# Interface substitutions in a minibinder against a biotin carboxyl carrier protein

The binder covered a surface of short strands and adjoining loops, where small and aliphatic residues lay among lysines and glutamates. This surface belonged to the biotin carboxyl carrier protein subunit of acetyl-CoA carboxylase from the Bacteroidota/Chlorobiota group, and the sequence may represent only one domain. All structures and binding outcomes here were computed, not measured.

Target: MRGYAYRARVLRDQHHQLVAILESSPAMQTRVVKVTAPMPGLLKSIIAADGEHVAKGQVLFTLEAMKMENSIAAPHAGTVRNLTAKEGLAVEKGAPLCVIEPA

Starting design: SDFLLQMARDHLAGSGKTLREIRAEIERIEARFQREVANGDPGMTPSLIAFNERWIAGLWQALEEMEAAQ

Backbone model:
Amino acid sequence: MRGYAYRARVLRDQHHQLVAILESSPAMQTRVVKVTAPMPGLLKSIIAADGEHVAKGQVLFTLEAMKMENSIAAPHAGTVRNLTAKEGLAVEKGAPLCVIEPA
Amino acid sequence: SDFLLQMARDHLAGSGKTLREIRAEIERIEARFQREVANGDPGMTPSLIAFNERWIAGLWQALEEMEAAQ
Repeated sequence: MRGYAYRARVLRDQHHQLVAILESSPAMQTRVVKVTAPMPGLLKSIIAADGEHVAKGQVLFTLEAMKMENSIAAPHAGTVRNLTAKEGLAVEKGAPLCVIEPA
Repeated sequence: SDFLLQMARDHLAGSGKTLREIRAEIERIEARFQREVANGDPGMTPSLIAFNERWIAGLWQALEEMEAAQ
């Protein structure tokens, strides 16, 4: 079954609205950039919003560790998804904070 | 618990808040944590839950230490 895993066209015509599978391939859909805590600490500020478009280097969170405030920036441009970070809670090194879905 | 207690001490000592304000902050953090656990947020893994139970206990212990020093 060649199937219909392809990009849908807005043109509304049935034969033209087949989704472009190549753009929506499983690899592209699952290629997110993980944003994780670089060290254990307190999540002091959640600056990013779920669904927000961010630029590379845009500050997403602040983490208080070792009496210092550390900014956690977006490693890649894209859309913030799966925002699991909670203000006031502590995280371990490597804890997931969100993902970035590239454009 | 040594790391999380020390982190709690550092956080509370550096806050510049009154003991009453610190207590209110810890209560808000605890309520948020309990809500996130109750909601079944997939980000609240068993490991993260246990870590935050220790973190919150450390906050309460650090507050108690500050109150005793009054």

Every substitution was made in the binder, a three-helix protein of 70 residues. Each mutant was built on and compared with the working design, initially the starting sequence, which remained in place unless outranked.

## Mutant 1

The substitutions were His11 to Arg, Arg32 to Tyr and Phe51 to Leu. His11 had touched target Leu42 and hydrogen-bonded to Glu64, Arg32 had bonded to the target Glu87 backbone, and Phe51 had covered target Ala90, Val91 and Glu92.

The mutant ranked lower. Tyr32 kept the backbone bond and Leu51 the packing, but Arg11 only grazed target Leu42 and lost Glu64. That loss may have contributed, as may hydrogen bonds lost from the binder's Ser47 and Trp55.

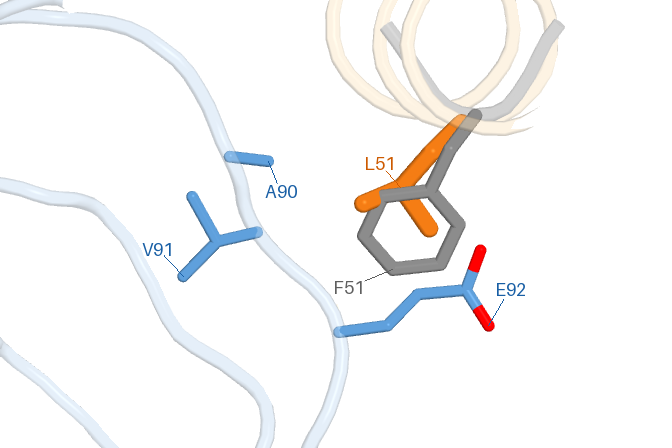
Phe51 to Leu beside target Ala90, Val91 and Glu92, with the old side chain gray, the new one orange and target residues blue. Each close-up shows one of several predicted models, with close polar atoms joined by dashes; only those that persist from model to model count as bonds in the text.

## Mutant 2

This mutant combined Met7 to Glu, Glu36 to Val and Phe51 to Tyr. Met7 had rested on target Gly41, Glu36 had formed a salt bridge with target Lys86, and Phe51 had covered target residues 90 to 92.

Predicted affinity decreased sharply. Tyr51 retained its partners, Glu7 bonded to the target Met66 backbone instead of covering Gly41, and Val36 touched Lys86 without pairing with its charge. Losing both nonpolar cover and a salt bridge was a plausible cause.

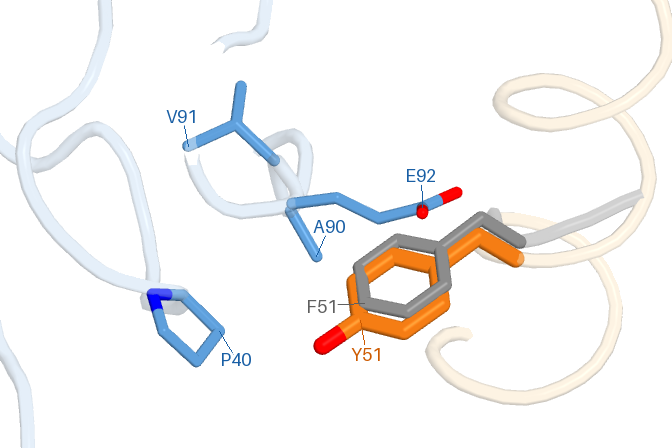
Phe51 to Tyr with target Pro40, Ala90, Val91 and Glu92.

## Mutant 3

Phe33 to Tyr, Glu36 to Lys and Asn52 to Val were introduced together. Phe33 and Asn52 had both touched target Leu89, Asn52 also bonding to the Ala90 backbone, while Glu36 had paired with target Lys86.

This was a much poorer predicted binder, with no reliable placement on the target. Valine cannot make asparagine's side-chain hydrogen bond, and Lys36 would probably repel target Lys86.

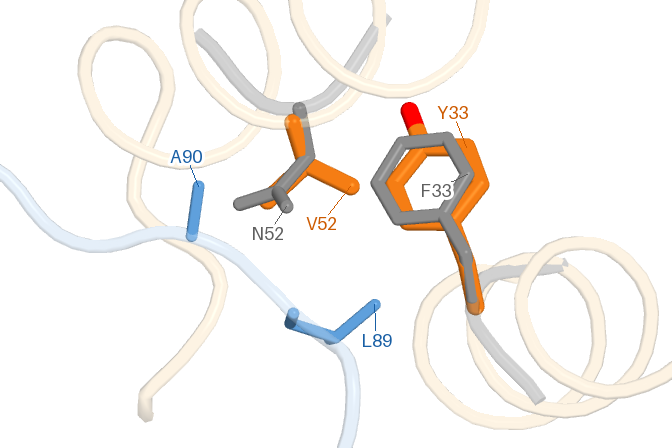
Asn52 to Val and Phe33 to Tyr, overlaid on the working design's pose, near target Leu89 and Ala90.

## Mutant 4

The changes were Met7 to Tyr, Gly43 to Leu and Leu48 to Ile. Met7 had lain on target Gly41, whereas loop residue Gly43 had only brushed target Thr84, and Leu48 target Ala90 and Val91.

The mutant ranked far lower, and its docking was uncertain. Tyrosine may have crowded the surface at target Gly41, or the binder's loop may have needed glycine's flexibility.

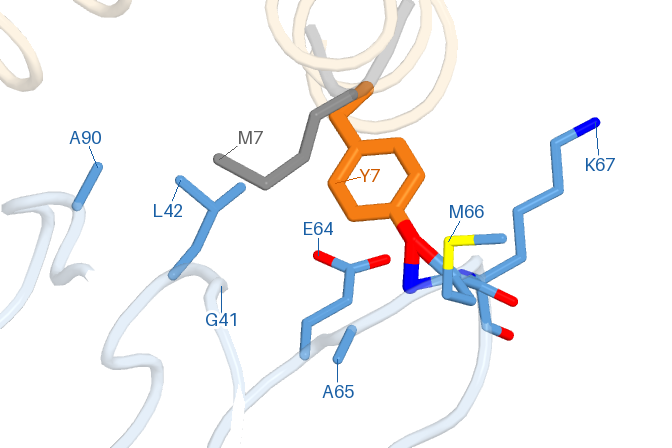
Met7 to Tyr among target Gly41, Leu42, Glu64, Met66 and Lys67.

## Mutant 5

Phe3 to Val was paired with Ser47 to Phe. Phe3 had lain against target Pro40, and Ser47 had hydrogen-bonded to target Glu92.

A large decrease in predicted affinity followed. Val3 still reached Pro40, and Phe47 touched Glu92 but could not bond to it. The binder's Trp55 also lost its hold on target Gly88 and Leu89, suggesting a disturbance beyond the substituted sites.

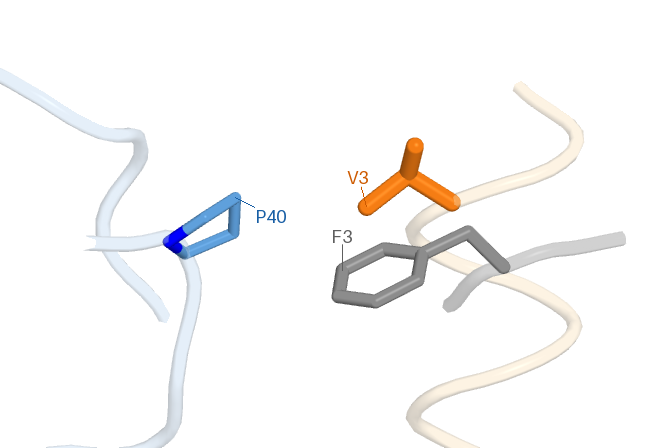
Phe3 to Val against target Pro40.

## Mutant 6

Here the substitutions were Phe3 to Leu, at the contact with target Pro40, and Arg32 to Ser, at the hydrogen bond to the target Glu87 backbone.

The result was a poorer predicted binder. Leu3 stayed on Pro40, while Ser32, apparently too short, made no lasting contact. Aromatic rings stack well on proline, so either change could have mattered.

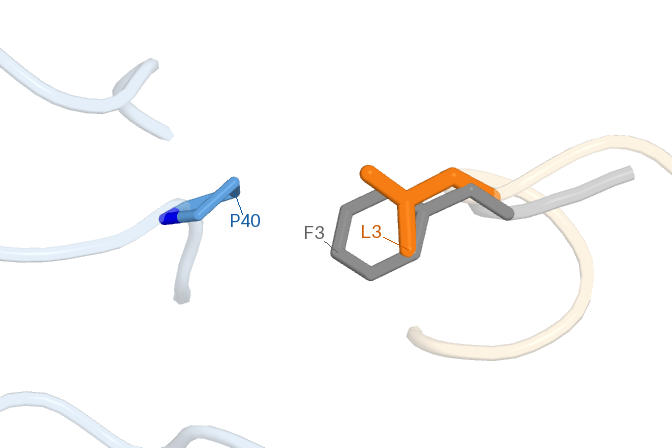
Phe3 to Leu beside target Pro40.

## Mutant 7

Asp10 to Tyr accompanied Trp55 to Met. Asp10 had touched target Lys67, while Trp55 had spanned target Leu42, Leu89 and Ala90 and bonded to the Gly88 backbone.

Predicted affinity decreased greatly, and no convincing complex emerged. Flexible methionine may have covered this nonpolar patch less well than a ring, and Tyr10 removed a negative charge near a target lysine.

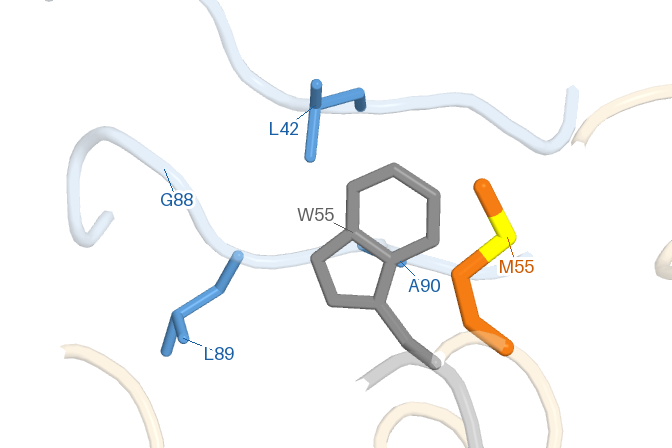
Trp55 to Met with target Leu42, Gly88, Leu89 and Ala90.

## Mutant 8

This mutant carried His11 to Asn and Gly43 to Thr. His11 had engaged target Leu42 and Glu64, and Gly43 had skimmed target Thr84.

It ranked much lower. Thr43 settled against Thr84, but Asn11 hardly reached either partner and lost the hydrogen bond. As with arginine earlier, the replacement seemed unable to combine histidine's packing and bonding, although losing the loop glycine could also have hurt.

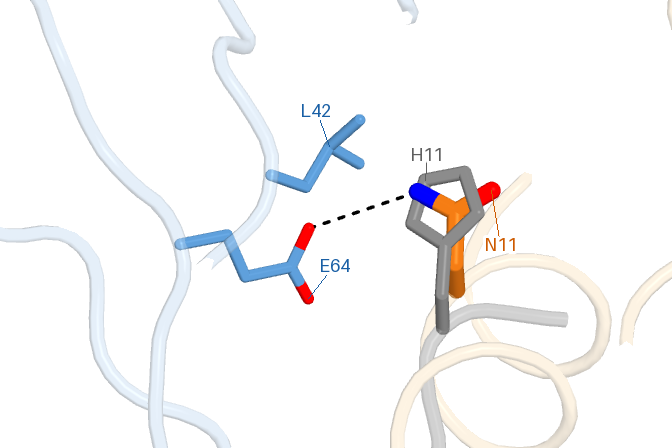
His11 to Asn near target Leu42 and Glu64.

## Mutant 9

The substitutions were Glu53 to Arg and Trp55 to Phe. Glu53 had no persistent target contact, whereas Trp55 had covered target Leu42, Leu89 and Ala90 and bonded to the Gly88 backbone.

Predicted affinity increased, and this mutant became the working design. Phe55 kept Leu42 and Ala90 without the hydrogen bond, while the binder's Asp41 and Met44 gained packing on target Lys86 and Leu89, respectively. The smaller ring may have seated more easily. Arg53 made no steady contact, but an effect through charge or helix stability could not be excluded.

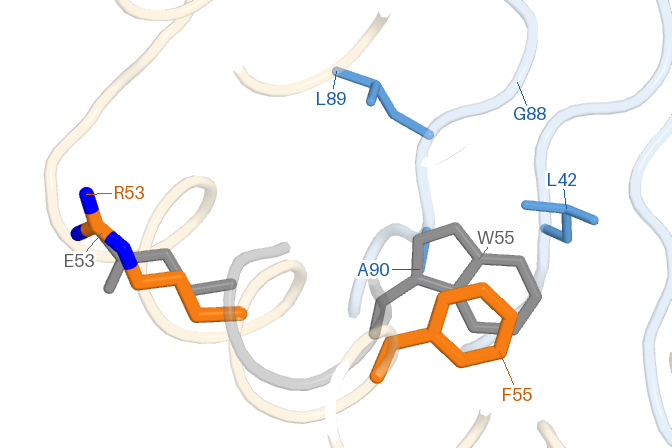
Trp55 to Phe and Glu53 to Arg, shown with target Leu42, Gly88, Leu89 and Ala90.

## Mutant 10

Phe33 to Met, Asp41 to Glu and Phe51 to Trp came next. Phe33 had touched target Leu89, Asp41 had packed and paired with target Lys86, and Phe51 had covered target residues 90 to 92.

The mutant was a far poorer predicted binder. Glu41 preserved the salt bridge and Trp51 added a bond to the target Val91 backbone, but Met33 and the binder's Met44 both left Leu89. Uncovering that leucine may have outweighed the new bond.

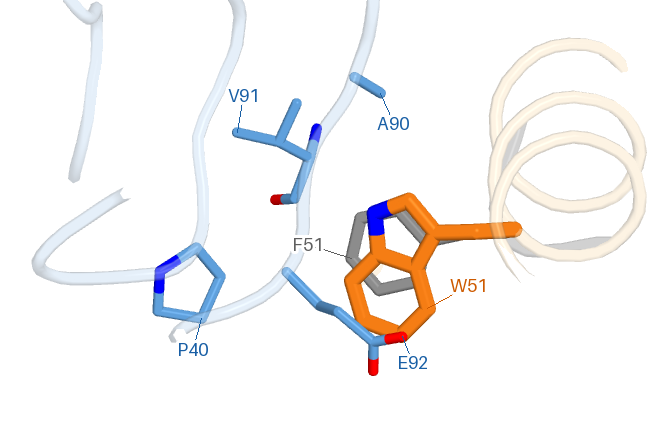
Phe51 to Trp with target Pro40, Ala90, Val91 and Glu92.

## Mutant 11

Asp41 to Glu was combined with Asn52 to Asp. Asp41 had paired with target Lys86, and Asn52 had touched target Leu89 and bonded to the Ala90 backbone.

The ranking fell steeply, with no dependable binding pose. Since Glu41 had kept its salt bridge in mutant 10, suspicion fell more on Asp52, which lacks the amide hydrogen-bond donor and would bring a charge against nonpolar residues.

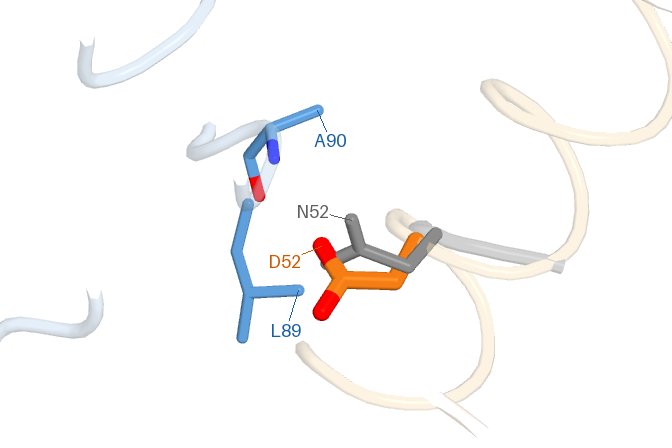
Asn52 to Asp, overlaid on the working design's pose, beside target Leu89 and Ala90.

## Mutant 12

The changes were Ile29 to Val, Leu48 to Phe and Phe51 to Leu. In the working design, Ile29 had no stable contact, Leu48 touched target Val91, and Phe51 covered target residues 90 to 92.

This was a better predicted binder and was carried forward. Phe48 reached target Lys86 and Leu89, Leu51 kept all three partners, and Val29 grazed target Gly88 and Leu89. The binder's His11 gained packing on target Glu64, though Ser47 lost its hydrogen bond and Asp41 and Met44 lost some packing. Leu51 had also appeared in the lower-ranked mutant 1, so the gain may have depended on combining it with a larger residue one helical turn away.

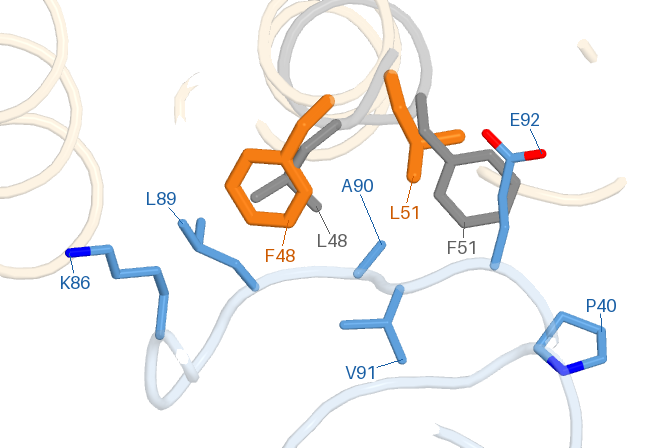
Phe51 to Leu and Leu48 to Phe along target Lys86, Leu89, Ala90, Val91 and Glu92.

## Mutant 13

This mutant joined Phe33 to Tyr, Asn52 to Met and Phe55 to Lys. All three original residues had touched target Leu89, with Asn52 also bonding to the Ala90 backbone and Phe55 covering Leu42 and Ala90.

It ranked far lower and could not be docked with confidence. Removing the backbone bond while putting a charge on the nonpolar patch offered a likely explanation.

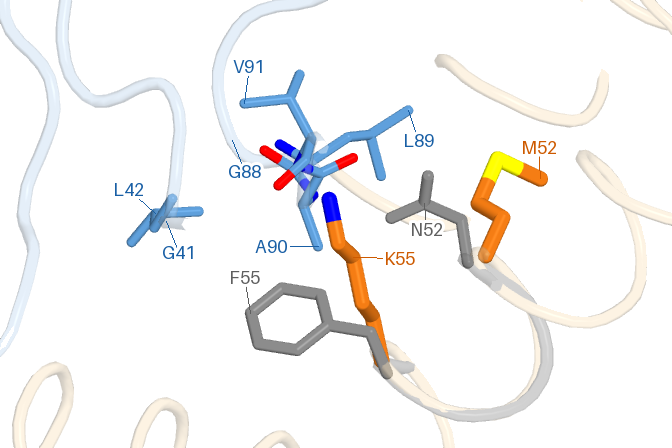
Phe55 to Lys and Asn52 to Met, overlaid on the working design's pose, near target Leu42, Leu89 and Ala90.

## Mutant 14

Phe3 to Leu was tested with Pro42 to Ala. Phe3 had rested on target Pro40, and the binder's Pro42 had lightly touched target Thr84 and Lys86.

Predicted affinity decreased. Leu3 maintained its contact, while Ala42 held none. Every mutant with an aliphatic residue at position 3 had ranked lower, consistent with a preference for the ring, although losing proline may also have loosened the loop.

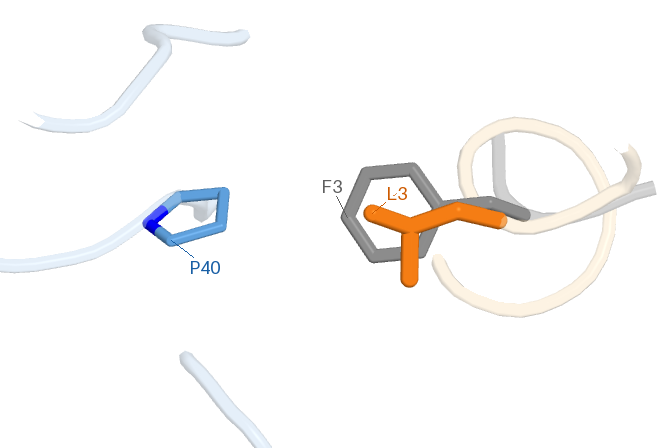
Phe3 to Leu next to target Pro40.

## Mutant 15

The substitutions were Phe33 to Lys, Pro42 to Leu and Phe55 to Trp. Phe33 had touched target Leu89, Pro42 had skimmed target Thr84 and Lys86, and Phe55 had covered target Leu42, Leu89 and Ala90.

A much poorer predicted binder resulted. Trp55 restored the bond to target Gly88, and the binder's new Leu42 touched target Asn82 and Thr84 and made a backbone hydrogen bond to Lys86. Lys33, however, left Leu89, and the added contacts apparently did not compensate.

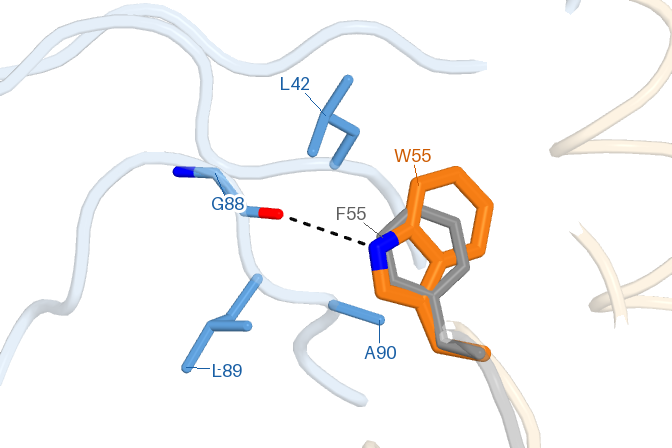
Phe55 to Trp with target Leu42, Gly88, Leu89 and Ala90.

## Mutant 16

Glu36 to Leu, Leu51 to Phe and Phe55 to Val were made together. Glu36 had paired with target Lys86, Leu51 had covered target residues 90 to 92, and Phe55 had spanned target Leu42, Leu89 and Ala90.

Predicted affinity decreased substantially, leaving the pose unresolved. Leu36 could not form the salt bridge, valine was probably too small to replace the ring, and Phe51 may have crowded the binder's Phe48.

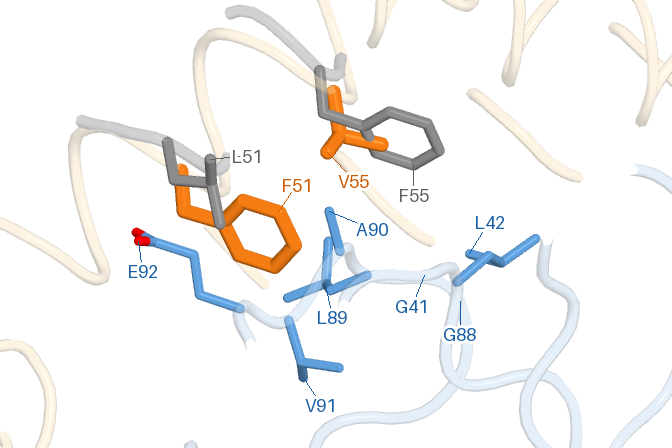
Leu51 to Phe and Phe55 to Val, overlaid on the working design's pose, with target Leu42 and Leu89 through Glu92.

## Mutant 17

Met7 to Glu was paired with Arg32 to Asn. Met7 had covered target Gly41 and Ala90, and Arg32 had bonded to the target Glu87 backbone.

The mutant ranked much lower and lacked a credible bound arrangement. As in mutant 2, glutamate probably suited the nonpolar site poorly, while asparagine may have fallen short of Glu87.

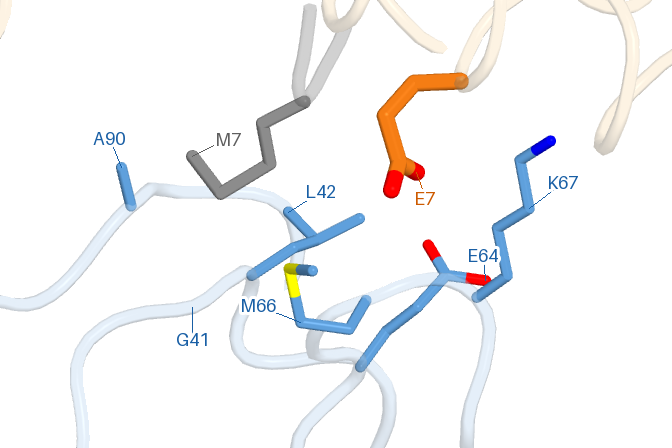
Met7 to Glu, overlaid on the working design's pose, near target Gly41, Leu42, Glu64 and Ala90.

## Mutant 18

The changes were Phe33 to Trp, at the contact with target Leu89, and Met44 to Leu, at a loop contact with target Lys86.

This was a far poorer predicted binder, and its position on the target was uncertain. The larger ring or the branched leucine may have disrupted close packing around those target residues.

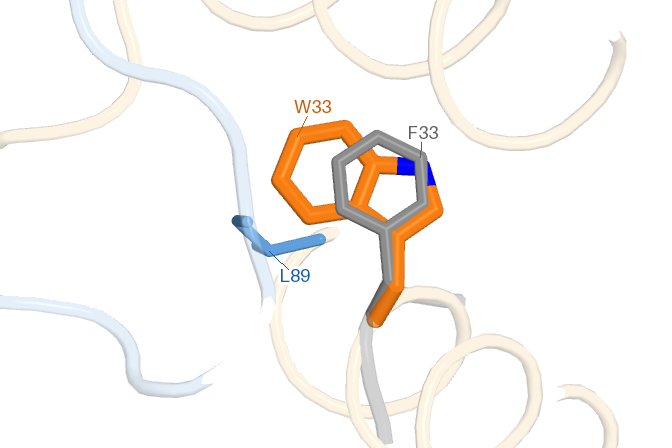
Phe33 to Trp, overlaid on the working design's pose, beside target Leu89.

## Mutant 19

Asp10 to Trp was combined with Phe48 to Trp. Asp10 had touched target Lys67, and Phe48 had lain on target Lys86 and Leu89.

Predicted affinity decreased markedly. Both tryptophans kept those partners, Trp10 added target Met66, and the binder's Ser47 regained its bond to target Glu92. The contacts did not explain the decline.

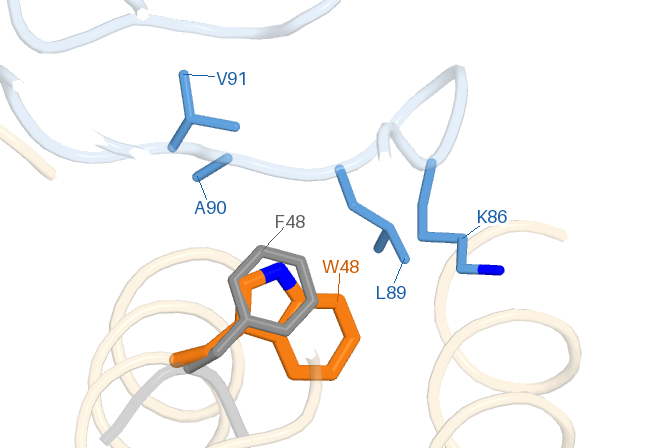
Phe48 to Trp with target Lys86, Leu89, Ala90 and Val91.

## What the predictions favored

Mutant 12 was the best design overall, ranking far above the start with a confidently predicted interface. It carried Ile29 to Val, Leu48 to Phe, Phe51 to Leu, Glu53 to Arg and Trp55 to Phe, none of which was tested alone.

Final design: SDFLLQMARDHLAGSGKTLREIRAEIERVEARFQREVANGDPGMTPSFIALNRRFIAGLWQALEEMEAAQ

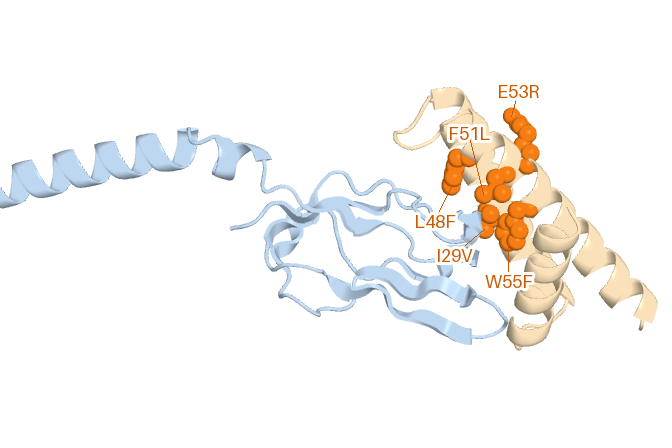
The final complex, with the target pale blue, the binder pale orange and side chains differing from the start as orange spheres.

The predictions favored close nonpolar cover of target Leu42, Leu89 and Ala90, supplied by phenylalanines at binder positions 33, 48 and 55, with Leu51 extending along target Val91 and Glu92. On the first helix, they favored an aromatic Phe3 against target Pro40 and an uncharged Met7 over target Gly41.

The preferred polar residues were Asn52 and the long Arg32, bonding to the backbones of target Ala90 and Glu87, and His11, bonding to target Glu64. Acidic side chains were favored near the target's lysines, with Glu36 and Asp41 at Lys86 and Asp10 beside Lys67.

Although each substitution came with others, the pattern argued against charges on the nonpolar patch, small or flexible replacements for the rings, and any loss of Asn52 or the Glu36 salt bridge. Extra bulk was no dependable route either, since every mutant that introduced a tryptophan ranked far lower, even when it gained contacts.